# Shaping a nanobody against a helical HEAT repeat surface

The target, a HEAT repeat protein from Paenibacillaceae, offers a mostly helical surface on which leucine, valine and alanine lie among charged and polar residues. A binder has to cover the nonpolar patches without leaving the neighboring polar groups buried and unpaired.

Target sequence: MSGTADLDFELKMCGKKVYVTYFELWDKPGFNDRPVREQMRQTGKDEGGIRMCIQAARRIAESGLQREALKVIANSPRVDPAARDKARVLLRS

Starting nanobody: EVQLVESGGGLVQAGGSLRLSCVASGIDLNLHTMAWYRQPPGNERDWVATIFRAYIDYADSVKGRFTVSRDNAKNTLYLQMNSLEPEDTATYYCWDLKNNIWGQGTLVTVSS

Structure prediction before any mutation:
């Protein structure tokens, strides 16, 4: 199993745009997710949806697939072009 | 040393406009996701807007009234606030997501 199917599932659970927007925070041990949750809440997501997104992002990190997630997002034609641009910038660092 | 310094807050009448500045040192704003947050008196910090290069997103409550921009030559992030209402009264903070660094804040008071 390459992990691509599981990664596609997790990115759907979190949302590709949301995942890349907060990418730098998913990777940090002891990450305080409160500012991210406040942004998500302001866009109309309920607590369940927010929790599911954060858990999906954590599963991607636990699987070591963070850079693969960026590659998927960078090549996703339905993702906002500016979000794809952020994914490409992150891949170059 | 990364530092963020907000300025431009003050007292303004409802319907008025203000422009806030966040001067950054120690980072390249073009490579960092930056955000504006605000803390109304006695409340928790609320998200206002996020910017990374051409990516800009706003809270629904400010969309159409507030505009984020930046000046790379001055390494400064701006928040243009138009059509201000009393509920916009808050201390406004800029945030560098990558370093998890906040500025000291600048107080905006909107009177009736």
């Amino acid at each position: 199993m390459s992990g691509t199917a599981d990664l596609d599932f997790e990115l759907k659970m979190c949302g590709k745009k949301v995942y890349v927007t907060y990418f730098e925070l998913w990777d940090k041990p002891g990450f305080n997710d409160r500012p991210v949750r406040e942004q998500m809440r302001q866009t109309g997501k309920d607590e369940g949806g927010i929790r599911m997104c954060i858990q999906a992002a954590r599963r991607i990190a636990e699987s070591g697939l963070q850079r693969e997630a960026l590659k998927v997002i960078a090549n996703s034609p339905r993702v906002d072009p500016a979000a794809r641009d952020k994914a490409r910038v992150l891949l170059r660092s | 040393e990364v530092q963020l310094v907000e300025s431009g807050g003050g007292l303004v009448q409802a319907g008025g406009s203000l422009r806030l500045s966040c001067v950054a040192s120690g980072i390249d704003l073009n490579l960092h996701t930056m955000a504006w947050y605000r803390q109304p008196p006695g409340n928790e910090r609320d998200w206002v807007a996020t910017i990374f290069r051409a990516y800009i997103d706003y809270a629904d409550s400010v969309k159409g009234r507030f505009t984020v921009s930046r000046d790379n030559a001055k390494n400064t992030l701006y928040l243009q606030m138009n059509s201000l209402e009393p509920e916009d009264t808050a201390t406004y903070y800029c945030w560098d997501l990558k370093n998890n660094i906040w500025g000291q804040g600048t107080l905006v008071t909107v009177s009736s």

Residues are numbered sequentially along each chain, not by an antibody convention. All structures and outcomes here come from computation, and none from experiment. Each variant is built on the incumbent, the best design so far, and compared with it.

## Variant 1: Ile33, Glu50, Tyr97

With isoleucine in place of Thr33, glutamate in place of Thr50 and tyrosine in place of Leu97, the binder ranks far lower. No reliable pose emerges, so only the old contacts are known. Thr33 in CDR1 hydrogen-bonds to target Lys86, Thr50 in CDR2 to target Gln39, and Leu97 in CDR3 rests against target Tyr22, Glu24 and Leu25. Losing two small hydroxyl side chains may be costly, but the three effects cannot be separated.

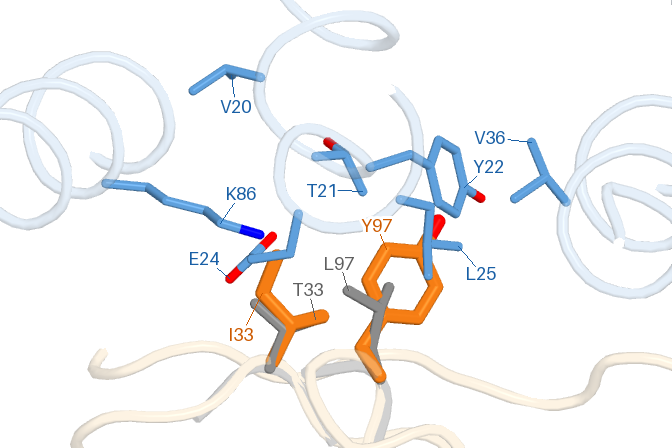
Tyr97 and Ile33 near target Tyr22, Glu24, Leu25 and Lys86, with old side chains gray, new ones orange and target residues blue. The close-ups each come from a single predicted structure, whose polar contacts are dashed; the description keeps to bonds found in a majority of the models.

## Variant 2: Tyr53, Phe55, Gly97

Tyrosine in place of Arg53, phenylalanine in place of Tyr55 and glycine in place of Leu97 give a design that is far inferior by the score. Its placement is uncertain. The mutations remove the salt bridge from Arg53 in CDR2 to target Asp85, the hydroxyl that links Tyr55 to target Thr21, and the entire side chain at 97. Any of these losses could contribute.

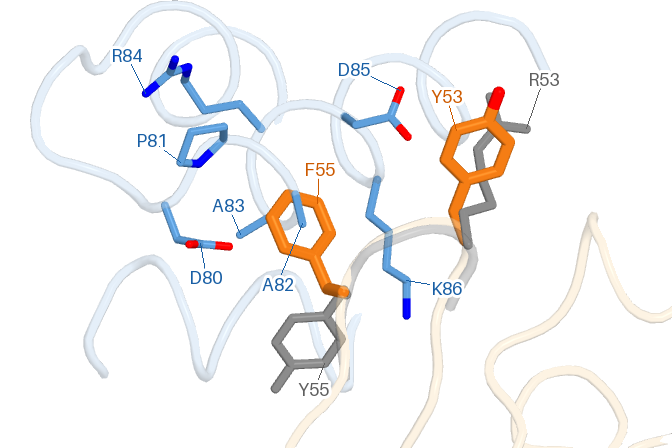
Phenylalanine in place of Tyr55 and tyrosine in place of Arg53, beside target Ala82, Asp85 and Lys86.

## Variant 3: Ile31, Phe53, Asn57

This variant has isoleucine in place of Leu31, phenylalanine in place of Arg53 and asparagine in place of Asp57, and it ranks far lower. It cannot be positioned with confidence. In the incumbent, Leu31 only grazes target Val89, and Asp57 is similarly marginal at target Lys17 and Gln39. The main suspect is therefore position 53, where phenylalanine cannot pair with the charge of target Asp85.

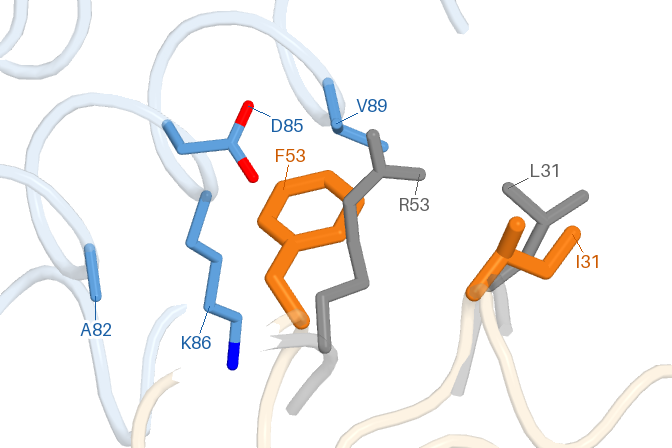
Phenylalanine in place of Arg53 and isoleucine in place of Leu31, near target Asp85 and Val89.

## Variant 4: Trp52, Met53, Thr97

Combining tryptophan in place of Phe52, methionine in place of Arg53 and threonine in place of Leu97 proves far inferior by the score. There is no dependable complex to inspect. Phe52 in CDR2 lies against target Lys86 and Val89, where a larger ring may not fit. Methionine has much of arginine's reach but no charge, and threonine offers less nonpolar surface than leucine.

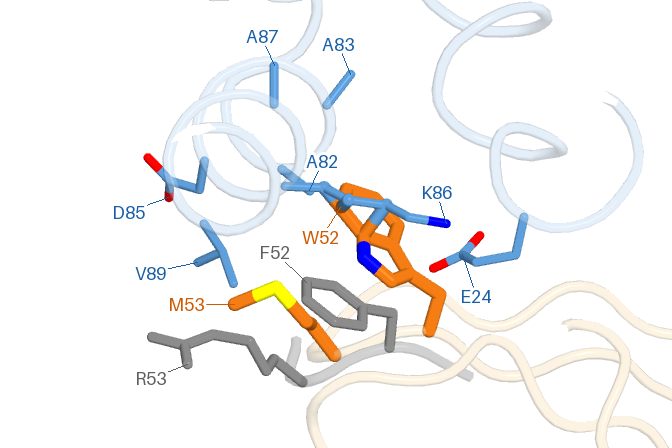
Tryptophan in place of Phe52 and methionine in place of Arg53, with target Asp85, Lys86 and Val89.

## Variant 5: Phe31, Leu53, Pro97

With phenylalanine in place of Leu31, leucine in place of Arg53 and proline in place of Leu97, the design ranks far lower. The pose is unresolved. The salt bridge to target Asp85 is again impossible, and proline both shortens the side chain at 97 and constrains the CDR3 backbone. Arg53 looks important, although it has only been replaced alongside other residues.

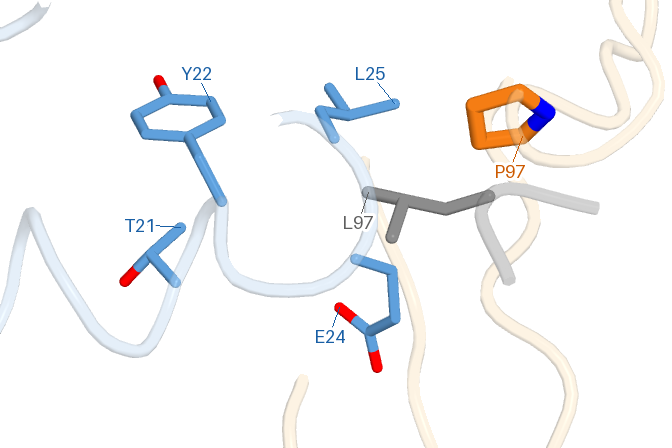
Proline in place of Leu97, next to target Tyr22, Glu24 and Leu25.

## Variant 6: Met97

Methionine in place of Leu97, the only mutation here, is superior by the score and becomes the incumbent. Met97 covers the same target residues as leucine: Tyr22, Glu24 and Leu25. The new contacts appear at binder Thr33, whose side chain and backbone both gain hydrogen bonds to target Glu24. A flexible, unbranched side chain may let the loops settle against this helix while keeping the nonpolar contact.

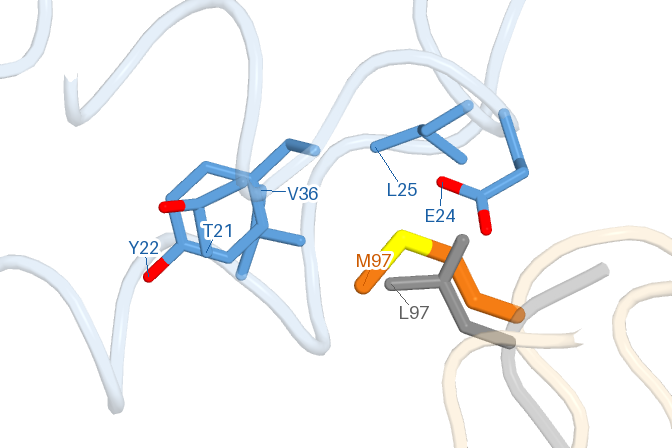
Methionine in place of Leu97, next to target Tyr22, Glu24 and Leu25.

## Variant 7: Ile34, Gly54, Leu55

Isoleucine in place of Met34, glycine in place of Ala54 and leucine in place of Tyr55 together rank far higher, and all three are carried forward. Position 34 has no lasting target contact before or after, and position 54 only brushes target Ala82. The visible change is at 55. Tyrosine lies on target Lys17, Thr21 and Ala82 and hydrogen-bonds to Thr21, whereas leucine sits against Ala82, Ala83 and Lys86. Two alanines and a lysine's hydrocarbon stem plausibly suit a compact aliphatic group, though the credit belongs to the whole set.

Framework Asp60 also gains a backbone-to-backbone hydrogen bond with target Gln42. The gain comes despite three further losses: the Thr33 backbone bond to target Glu24, the Tyr37 bond to the backbone of target Pro35, and the packing of Arg53 on target Val89.

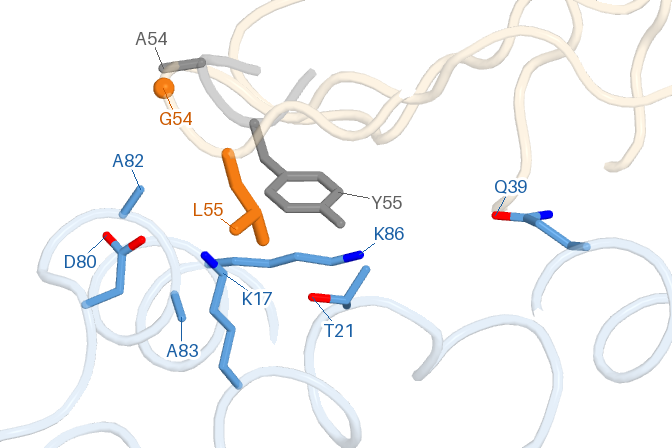
Leucine in place of Tyr55 and glycine in place of Ala54, among target Thr21, Ala82, Ala83 and Lys86.

## Variant 8: Tyr33, Tyr50, His53

A binder with tyrosine in place of Thr33, tyrosine in place of Thr50 and histidine in place of Arg53 is far inferior by the score. No trustworthy pose is found. Tyrosine keeps a hydroxyl but holds it much farther out, probably too far for the threonines' bonds to target Glu24, Lys86 and Gln39. Histidine, shorter and mostly neutral, is an unlikely substitute for arginine at target Asp85.

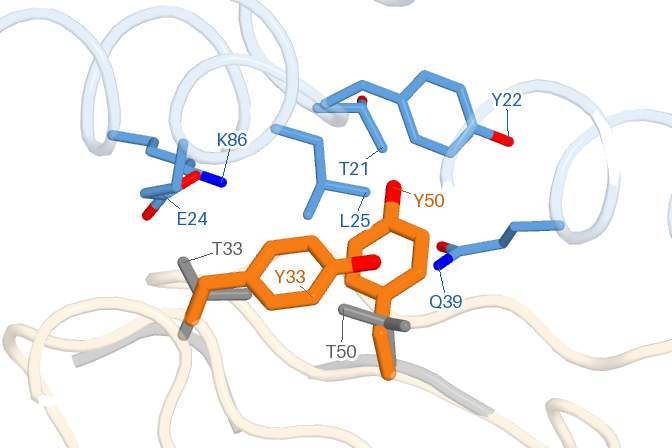
Tyrosines in place of Thr33 and Thr50, near target Glu24, Gln39 and Lys86.

## Variant 9: Thr57, Phe58

Threonine in place of Asp57 and phenylalanine in place of Tyr58 rank higher, making this pair part of the incumbent. Both sit at the rim of the interface in CDR2. Position 57 skims target Tyr22 and Thr43, and now Thr21 as well, while 58 stays in light contact with target Gln42 and Thr43. These contacts do not explain the gain. Shedding a charge and a hydroxyl may make the rim easier to bury.

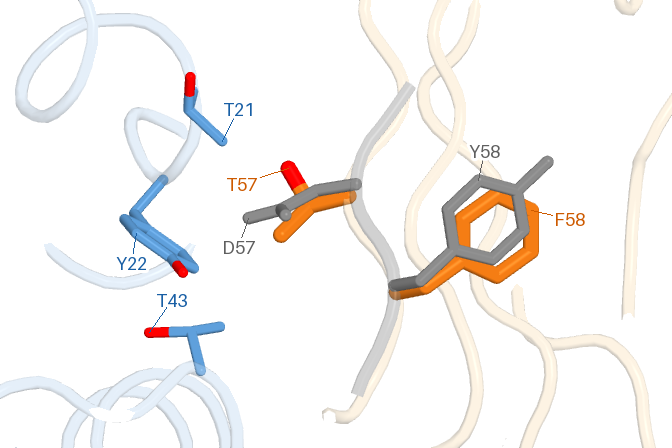
Threonine in place of Asp57 and phenylalanine in place of Tyr58, by target Thr21, Tyr22 and Thr43.

## Variant 10: Glu31, Pro57

With glutamate in place of Leu31 and proline in place of Thr57, the variant is far inferior by the score. Leu31, which by now rests on target Val89, gives way to a salt bridge with target Arg92, and Pro57 meets target Gln39. The binder shifts, and framework Arg45 and Trp47 pick up contacts with target Arg34, Pro35 and Glu38. Meanwhile Thr33 loses its hydrogen bond to target Glu24, and Tyr37 and Trp47 lose theirs to Gln39. The new contacts apparently do not repay the disrupted polar network.

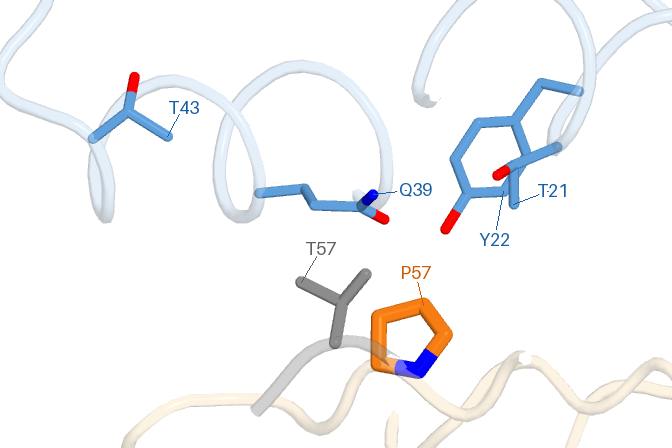
Proline in place of Thr57, with target Thr21, Tyr22, Gln39 and Thr43.

## Variant 11: Val52, Phe55, Ala98

Valine in place of Phe52, phenylalanine in place of Leu55 and alanine in place of Lys98 leave the design ranking far lower. Its pose is indeterminate. Lys98 in CDR3 is only peripheral to target Glu24 and Ser93, so the CDR2 mutations are likelier causes. Valine would cover less of target Lys86 and Val89, and a rigid ring may fit poorly where Leu55 now nestles among target Lys17, Thr21, Ala82, Ala83 and Lys86.

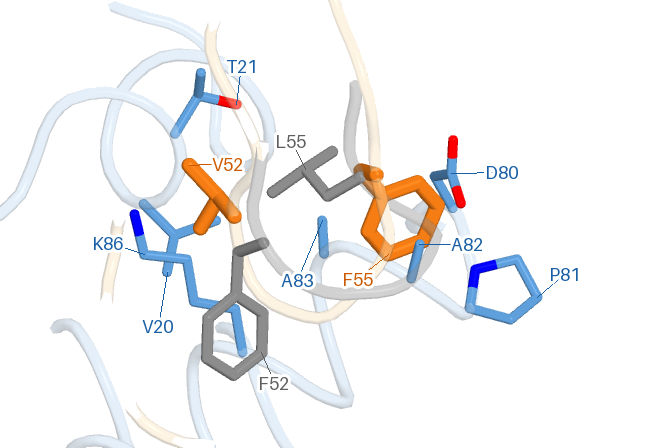
Phenylalanine in place of Leu55 and valine in place of Phe52, near target Thr21, Ala82, Ala83 and Lys86.

## Variant 12: Gln57

Glutamine in place of Thr57 ranks about level with the incumbent, which keeps its threonine. The longer side chain settles against target Thr21, replacing glancing contacts with Thr21, Tyr22 and Thr43. This rim position appears to accept either neutral polar residue, and the closer packing brings no evident benefit.

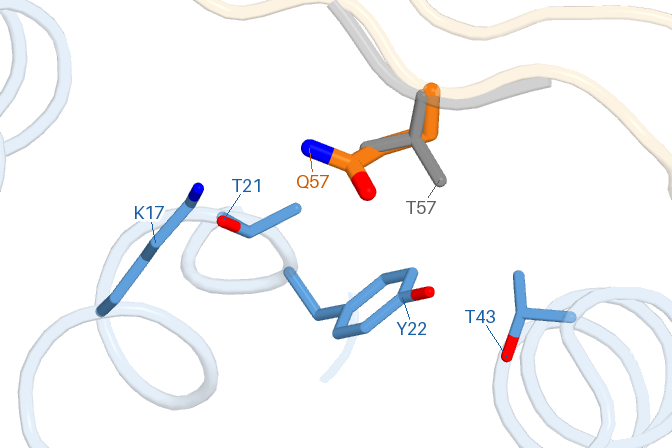
Glutamine in place of Thr57, beside target Thr21, Tyr22 and Thr43.

## Variant 13: Trp33, Leu54, Asp98

The design with tryptophan in place of Thr33, leucine in place of Gly54 and aspartate in place of Lys98 is far inferior by the score. No convincing arrangement is predicted. Tryptophan adds bulk where threonine links target Glu24 and Lys86, leucine may crowd the loop beside target Ala82, and aspartate could be repelled by target Glu24.

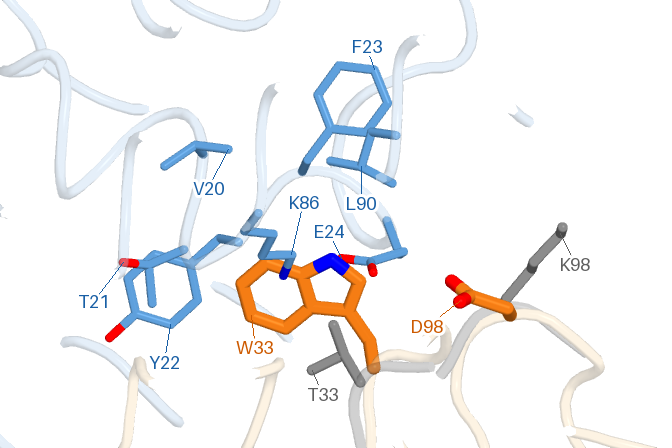
Tryptophan in place of Thr33 and aspartate in place of Lys98, near target Glu24 and Lys86.

## Variant 14: Tyr31, Thr55, Trp58

Given tyrosine in place of Leu31, threonine in place of Leu55 and tryptophan in place of Phe58, the binder ranks far lower. The model cannot place it reliably. Threonine is probably too short and polar to replace leucine against target Ala82 and Ala83. The larger rings, near target Val89 and near Gln42 and Thr43, may also interfere.

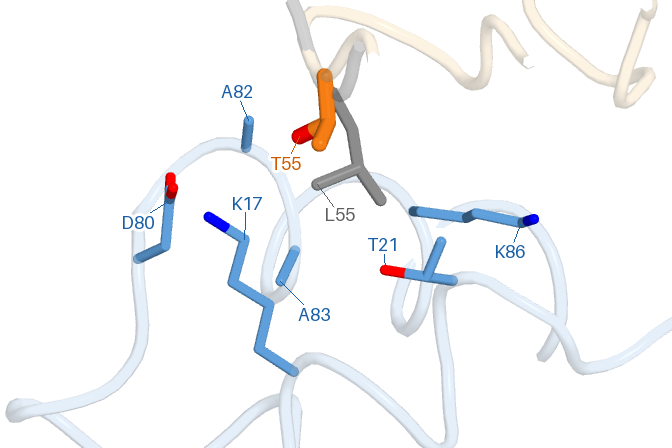
Threonine in place of Leu55, among target Lys17, Thr21, Ala82, Ala83 and Lys86.

## Variant 15: Ile33, Ile50

Isoleucine in place of Thr33 and isoleucine in place of Thr50 are together far inferior by the score. The complex is again poorly defined. Isoleucine keeps threonine's branched shape, adds a little size and cannot hydrogen-bond through its side chain. This is the clearest suggestion that at least one of the hydroxyls facing target Glu24, Lys86 and Gln39 matters.

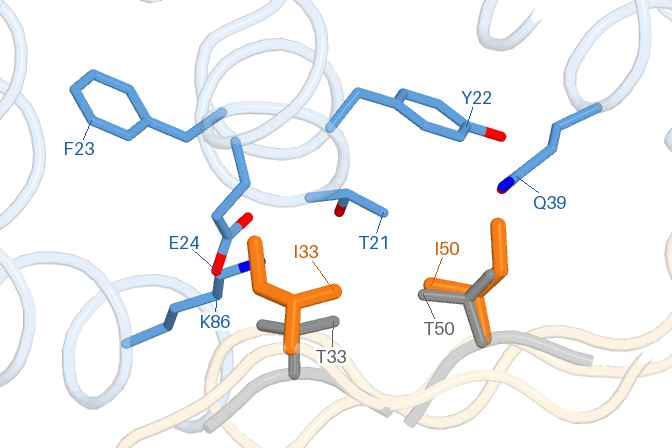
Isoleucines in place of Thr33 and Thr50, near target Glu24, Gln39 and Lys86.

## Variant 16: Trp33, Leu58

With tryptophan in place of Thr33 and leucine in place of Phe58, the variant ranks lower. The binder adopts a different pose. Trp33 still hydrogen-bonds to target Glu24 and lies across Lys86, Val89 and Leu90, but the hydrogen bond to Lys86 is gone. Leu58 loses the light contact with target Gln42 and Thr43. Tryptophan can thus be accommodated, seemingly by moving the binder, but its added packing yields no net gain in this pair.

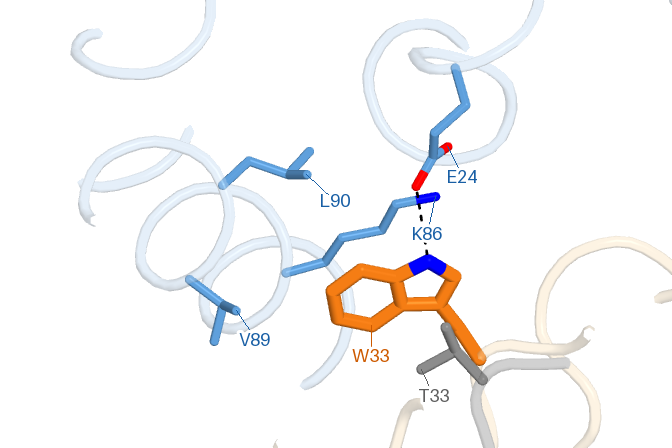
Tryptophan in place of Thr33, with target Glu24, Lys86, Val89 and Leu90.

## The resulting design

The best design is variant 9, which carries Ile34, Gly54, Leu55, Thr57, Phe58 and Met97. It ranks far higher than the starting nanobody, and its interface is predicted with confidence.

Final sequence: EVQLVESGGGLVQAGGSLRLSCVASGIDLNLHTIAWYRQPPGNERDWVATIFRGLITFADSVKGRFTVSRDNAKNTLYLQMNSLEPEDTATYYCWDMKNNIWGQGTLVTVSS

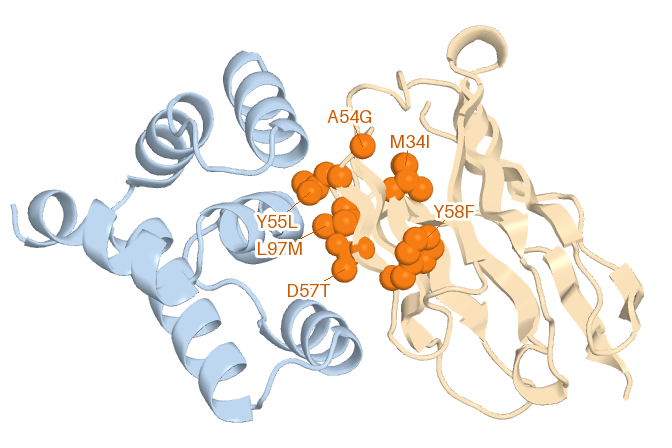
The final complex, with the target pale blue, the binder pale orange and side chains that differ from the start as orange spheres.

## What this target wants from a binder

The predictions favor small hydroxyl side chains at binder positions 33 and 50, with Thr33 linking target Glu24 and Lys86, and Thr50 joining framework Tyr37 and Trp47 around target Gln39. They also favor a long cation at 53 for target Asp85, even with target Arg92 nearby. The backbone of binder Asp60 ties the edge of the interface to target Gln42.

Around these polar links, the favored packing comes from moderately sized nonpolar residues. Leu55 fills the patch around target Ala82 and Ala83, Phe52 covers target Lys86 and Val89, and Leu31 also meets Val89. Flexible Met97 joins Trp95 on target Leu25. At the rim, threonine or glutamine serves at 57, alongside phenylalanine at 58.

The predictions disfavor bulky or purely nonpolar replacements for Thr33 and Thr50, loss of the charge at 53, rings or a short polar group in place of Leu55, and new contacts that cost the hydrogen bonds to target Glu24 and Gln39. These cautions come from combined mutations, so each is an inference. Of the changes retained, only methionine at 97 shows its predicted benefit in isolation.